# Residue replacements in a nanobody against a PAAR domain-containing protein

The target was a PAAR domain-containing protein from Oxalobacteraceae.

Target sequence: MKHQGRGVIRLGDKTDHGGTVSSASSSTTVMGVTAALAGDMTVCPKCKGSFPIQADGAGARHQGQPYAYDGDKTACGAKLITSL

Starting nanobody, numbered sequentially along the chain: QVQLQESGGGLVQPGSSLRLSCAASGFKFEEYTMHWVRQAPGKGPEWVSIIPSGDDKPNYATSVKGRFSISRDNPSKTLYLQMNSLRPEDSAVYYCARDPYFDNPGSGGPLEELYRGQGTQVTVSS

Co-folded model of the target and the binder:
């Protein structure tokens, strides 16, 4: 699943701060892994805490919440990196 | 035992300000990153703000940025949320929550699983 060539973010995907997507609240699986939405959490070792995904909202939505895609940011400014 | 107690909510008119407090006990408050989370009736929890344990800057949800300010006073073990220019859509129960990072680094989970207090009701109505 992609939006404008950007792969969807899934549970366990990484950030450019060395962080990890730690929740995925959609009911959608992509190749066996749950897709993450705006508001799902990441753990950031650089910023030492949990930070929600702040997706731009341009792509598909799950019950009004946008899916997160490669290059979307978290509240600490980290960039999400798709594994797709 | 770990306790978080929110206070300072109330019924106010649009455009008003409120200052929420969260009294923490039973843990080394100064070592933990802390959050504010809110939940309106019939909705899931919404992340509002985070303040790190160290010198890093606080962060806010886009819906409150520029209107809300998070702060902490480590000697008194108290977390604050200054809420200005309140709108009806800000009506919710507000919870302070402790980030688990320093308990188990690298662990994480959904927002609703953060340890939080009983909450304080904020109602913004004309």

All structures and outcomes here were computed, and none was measured.

## Proline 110 to asparagine

With proline 110 changed to asparagine, the binder was predicted to end up binding worse than the starting design, the initial reference. In CDR3, Pro110 had rested against target Ser23, whereas asparagine only grazed Ser23 and Met41. Losing the ring probably cost both packing and loop rigidity, and proline stayed.

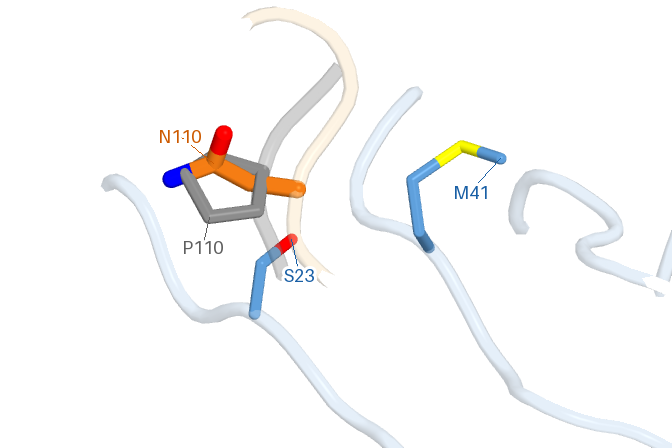
Proline 110 (gray) to asparagine (orange), with target Ser23 and Met41 in blue. Only one of the repeated predictions is pictured each time, with dashes for its possible hydrogen bonds; the discussion ignores those that don't recur across predictions.

## Phenylalanine 102 to glycine

The phenylalanine 102 to glycine mutant gained predicted affinity and became the reference. The CDR3 ring had lain against target Lys48, while glycine made no lasting contact, and binder Asp99 also stopped packing against target Ser50. Lost contacts do not explain a gain, though glycine may have let the loop relax.

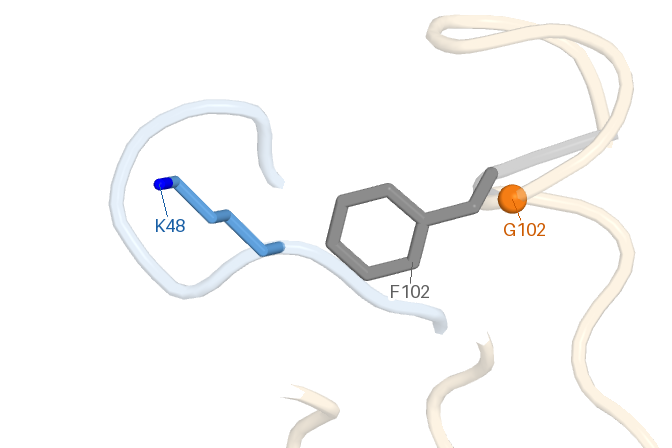
Phenylalanine 102 to glycine, beside target Lys48.

## Glycine 108 to threonine

The glycine 108 to threonine mutant behaved in the calculation much like the reference. Gly108, in CDR3, had only brushed target Ser22 and Val43. Threonine packed against both and hydrogen-bonded to target Ser50, but these additions brought no net benefit, and glycine was kept.

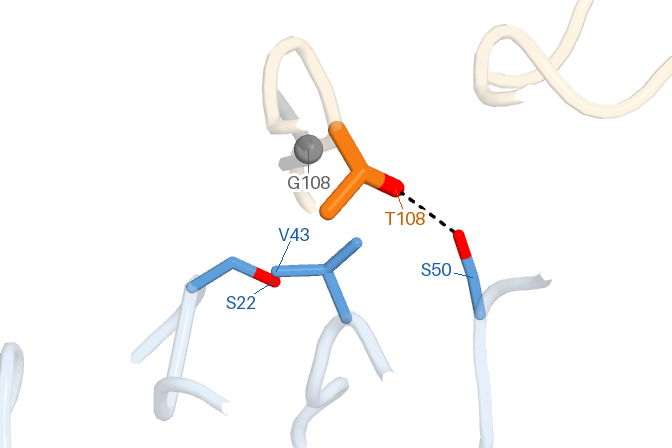
Glycine 108 to threonine, with target Ser22, Val43 and Ser50.

## Glycine 108 to leucine

On changing glycine 108 to leucine, modelled engagement with the target faded sharply. Where glycine had sat lightly by target Ser22 and Val43, the mutant could not be placed reliably at all, leaving no contacts to interpret. Leucine's shape may have been awkward here, and it was dropped.

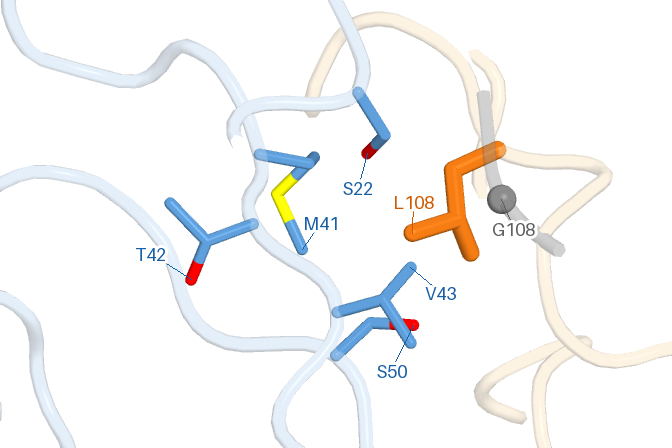
Glycine 108 to leucine, near target Ser22, Met41, Thr42, Val43 and Ser50.

## Asparagine 59 to isoleucine

Given asparagine 59 to isoleucine, binding was expected to diminish. In CDR2, Asn59 had leaned on target Phe51. Isoleucine reached Ala75 and Cys76 as well, and binder Asp99 regained its packing against target Ser50. The broader contact did not account for the loss, which may reflect removal of the polar amide. Asparagine stayed.

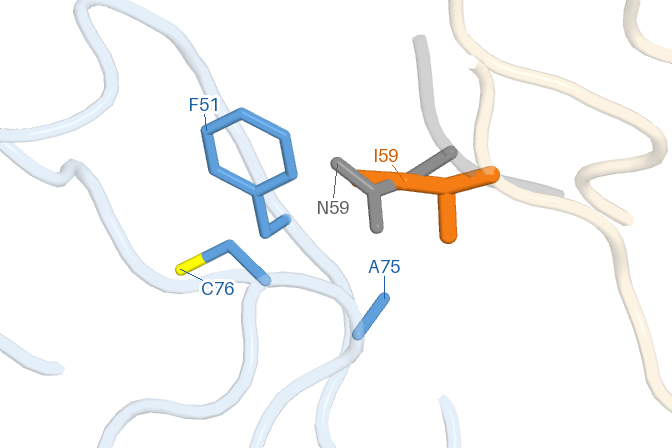
Asparagine 59 to isoleucine, with target Phe51, Ala75 and Cys76.

## Asparagine 59 to leucine

The binding prediction for asparagine 59 to leucine was a loss. Leucine kept the contact with target Phe51 and added Cys76. It resembles asparagine in shape but its side chain cannot hydrogen-bond, suggesting that extra nonpolar surface offered no advantage here. The reference was unchanged.

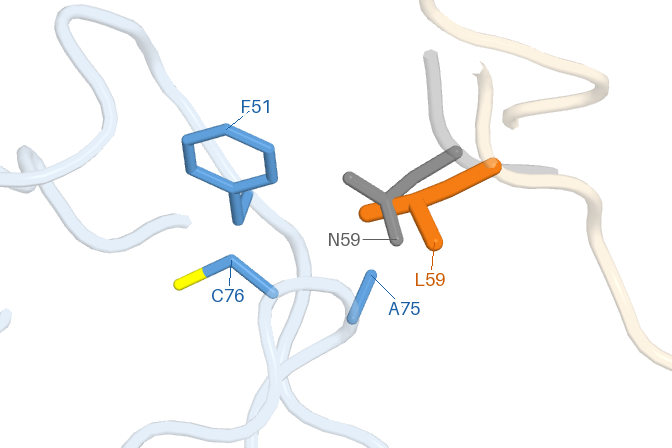
Asparagine 59 to leucine, with target Phe51, Ala75 and Cys76.

## Proline 52 to arginine

As for proline 52 to arginine, the binder ended up with better predicted binding. This CDR2 proline had scarcely reached target Cys47, whereas arginine hydrogen-bonded to its backbone. A long donor reaching a main-chain carbonyl plausibly outweighed the loss of packing between binder Tyr101 and target Val43. Arg52 joined Gly102 in the reference.

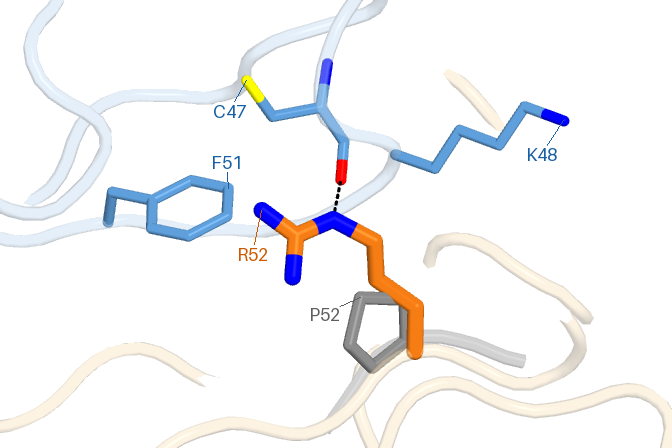
Proline 52 to arginine, with target Cys47, Lys48 and Phe51.

## Leucine 114 to phenylalanine

The leucine 114 to phenylalanine mutant gained computed affinity and was carried forward. Leucine had made no persistent contact from this CDR3 position, but the ring settled against target Met41 and Ser50. Binder Asp99 and Tyr101 also recovered their packing against target Ser50 and Val43, respectively. Aromatic rings pair well with methionine, and this one may have helped seat the whole loop.

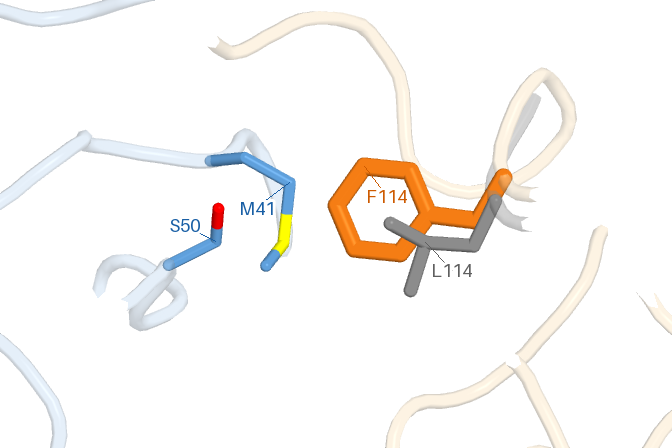
Leucine 114 to phenylalanine, with target Met41 and Ser50.

## Proline 110 to isoleucine

The proline 110 to isoleucine mutant was modelled as a compromised binder and was set aside. Its contact moved from target Ser23 to Ser22. The backbones of binder Gly109 and Tyr60 gained hydrogen bonds to target Ser22 and Gln54, and binder Asn59 met target Ala75. However, packing was lost between binder Asp99 and target Ser50, and between binder Phe114 and target Met41. As with asparagine, proline's hold on the loop was probably missed.

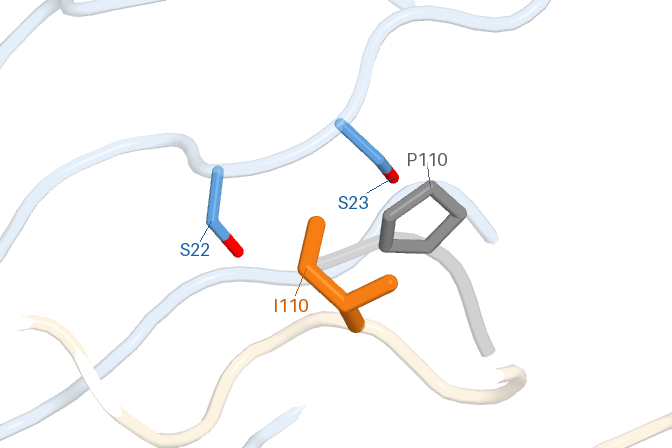
Proline 110 to isoleucine, with target Ser22 and Ser23.

## Glutamate 113 to histidine

After glutamate 113 to histidine, predicted engagement remained about steady. Neither side chain made sustained contact with the target from this CDR3 position, so the negative charge seemed to matter little. The reference kept glutamate.

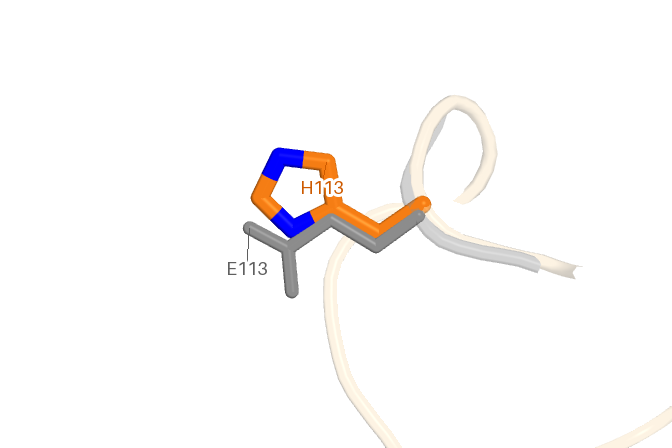
Glutamate 113 to histidine, with no target residue near enough to draw.

## Threonine 33 to histidine

Given threonine 33 to histidine, expected binding was essentially unaltered. Thr33, in CDR1, had hydrogen-bonded to the backbone of target Lys48. Histidine bonded to that of Cys47 too, but binder Arg52 lost its own bond there, so one donor apparently substituted for another. Binder Asn59 and Tyr60 picked up contacts with target Ala75 and Gln54 without tipping the balance, and threonine stayed.

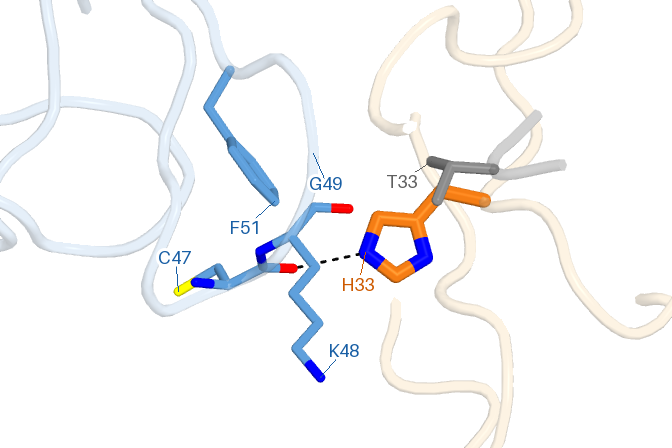
Threonine 33 to histidine, with target Cys47, Lys48, Gly49 and Phe51.

## Aspartate 99 to serine

The computed result for aspartate 99 to serine was a large loss of binding, with no dependable bound arrangement. Asp99, in CDR3, had packed against target Gly49 and Ser50 and hydrogen-bonded to both the backbone and side chain of Ser50. Shorter and uncharged, serine presumably could not reproduce that grip on the strand. Aspartate was retained.

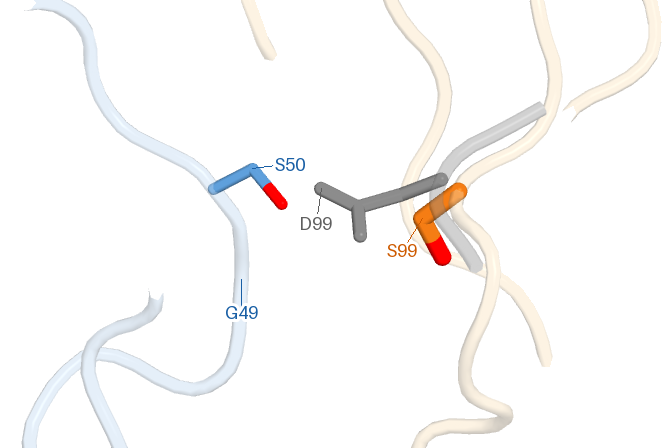
Aspartate 99 to serine, laid onto the reference's pose, with target Gly49 and Ser50.

## Glycine 108 to phenylalanine

The glycine 108 to phenylalanine mutant was predicted to be roughly equivalent to the reference and was not adopted. The ring lay against target Val43, which glycine had only skimmed. Bulk alone was therefore a poor explanation for the leucine result, although the reference had changed in between.

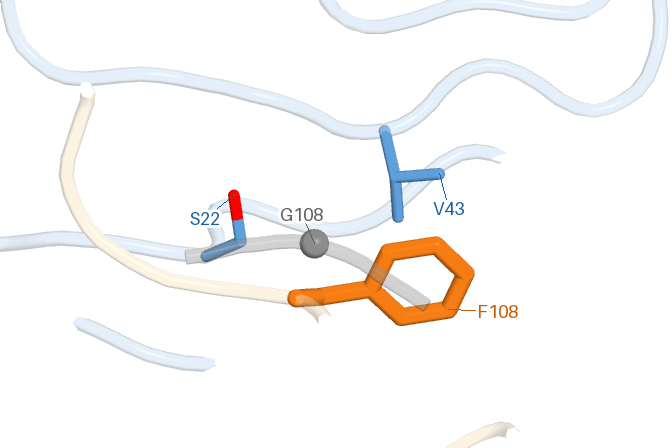
Glycine 108 to phenylalanine, with target Ser22 and Val43.

## Glycine 106 to serine

With glycine 106 changed to serine, modelled engagement held about level. Glycine's glancing contact with target Val43 disappeared, and serine found no steady partner. This part of CDR3 seemed peripheral, and glycine stayed.

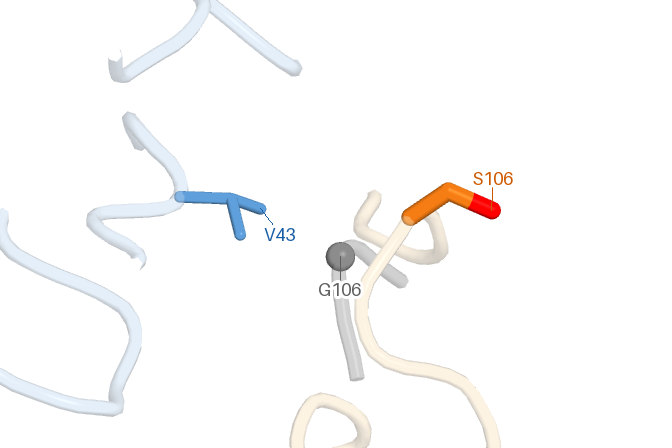
Glycine 106 to serine, near target Val43.

## Phenylalanine 114 to tryptophan

For phenylalanine 114 to tryptophan, the expectation was diminished binding. Tryptophan still covered target Met41 and Ser50, but binder His35 lost its contact with that serine. The larger ring may have disturbed neighbouring packing without reaching anything new, and phenylalanine was kept.

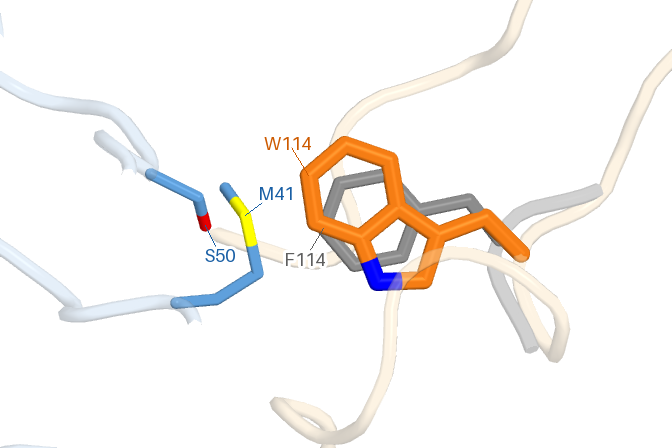
Phenylalanine 114 to tryptophan, with target Met41 and Ser50.

## Asparagine 59 to leucine, revisited

On the current reference, the binding prediction for asparagine 59 to leucine was no real change. Asn59 now hydrogen-bonded to the backbone of target Ala75 besides touching Phe51, and leucine traded that bond for contact with Cys76. The contacts did not reveal why this replacement had cost more earlier, but its effect apparently depended on the surrounding sequence. Asparagine again stayed.

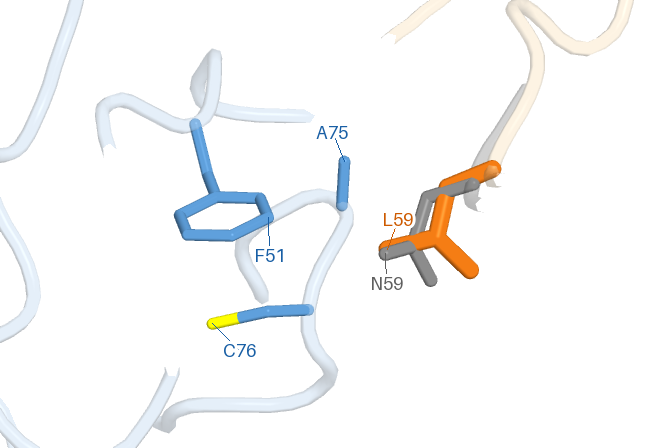
Asparagine 59 to leucine, beside target Phe51, Ala75 and Cys76.

## Proline 100 to alanine

With proline 100 changed to alanine, the binder was predicted to bind far worse. This CDR3 proline had hardly touched target Ser50, and alanine made no stable contact. Yet binder His35 lost target Ser50 and binder Arg52 lost its bond to target Cys47, while binder Asn59 and Tyr60 gained contacts with target Ala75 and Gln54. Such scattered changes suggested that proline, which was retained, shaped the loop next to Asp99.

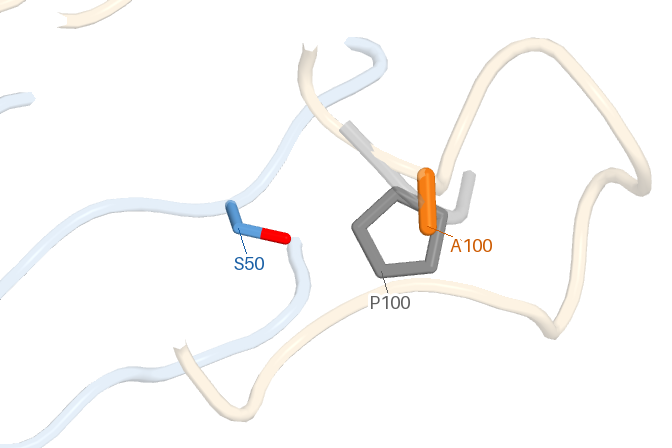
Proline 100 to alanine, near target Ser50.

## Aspartate 99 to asparagine

The aspartate 99 to asparagine mutant lost much of its predicted affinity and was discarded. Aspartate's hold on target Gly49 and Ser50 gave way to a complex that could not be modelled with confidence. Asparagine is nearly the same size, so together with serine it pointed to a need for the carboxylate, whose oxygens can both accept hydrogen bonds.

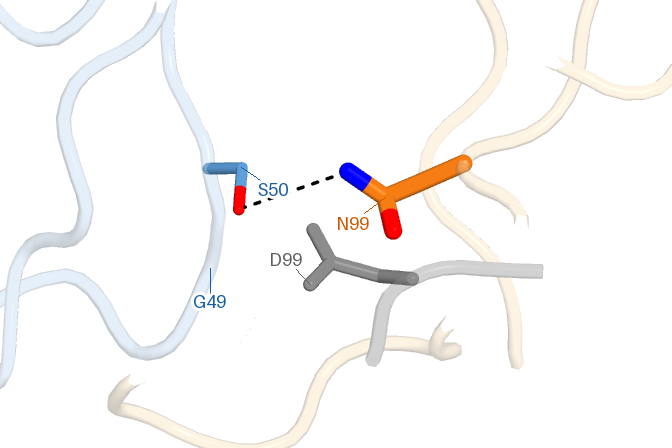
Aspartate 99 to asparagine, with target Gly49 and Ser50.

## Arginine 52 to phenylalanine

On changing arginine 52 to phenylalanine, computed engagement fell steeply. The ring lay against target Phe51, but the hydrogen bond to the Cys47 backbone was gone. Like proline, phenylalanine has no side-chain donor, and aromatic packing appeared to be a poor substitute. Arginine remained.

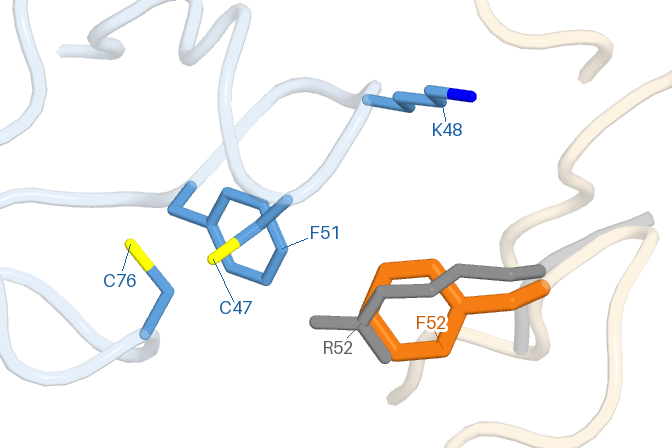
Arginine 52 to phenylalanine, with target Cys47, Lys48, Phe51 and Cys76.

## The resulting design and the target's preferences

The best design combined phenylalanine 102 to glycine, proline 52 to arginine and leucine 114 to phenylalanine. It was predicted to bind far better than the start, with a confidently modelled interface.

Final sequence: QVQLQESGGGLVQPGSSLRLSCAASGFKFEEYTMHWVRQAPGKGPEWVSIIRSGDDKPNYATSVKGRFSISRDNPSKTLYLQMNSLRPEDSAVYYCARDPYGDNPGSGGPLEEFYRGQGTQVTVSS

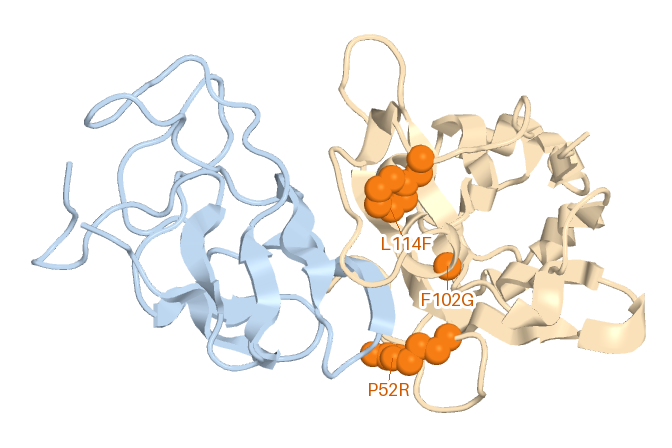
The final complex, with the target pale blue, the binder pale orange and the replacements at 52, 102 and 114 as orange spheres.

The predictions favored a binder built around the target's stretch from Cys47 to Pro52. They called for a carboxylate at binder position 99 facing target Ser50, and for donors, Arg52 and Thr33, facing the backbone of target Cys47 and Lys48. Binder His35, Ile50 and Trp47 packed along target Ser50, Phe51 and Pro52, while binder Tyr101 and Leu111 covered target Val43 and Met41, though none of these was varied. At binder position 114, phenylalanine suited target Met41 better than leucine or tryptophan did.

The predictions also favored prolines at 100 and 110, probably for loop shape, and glycine over phenylalanine at 102. The replacements most strongly disfavored were serine or asparagine at 99, alanine at 100, phenylalanine at 52 and leucine at 108. Added contact at 59 or 108 never improved predicted binding.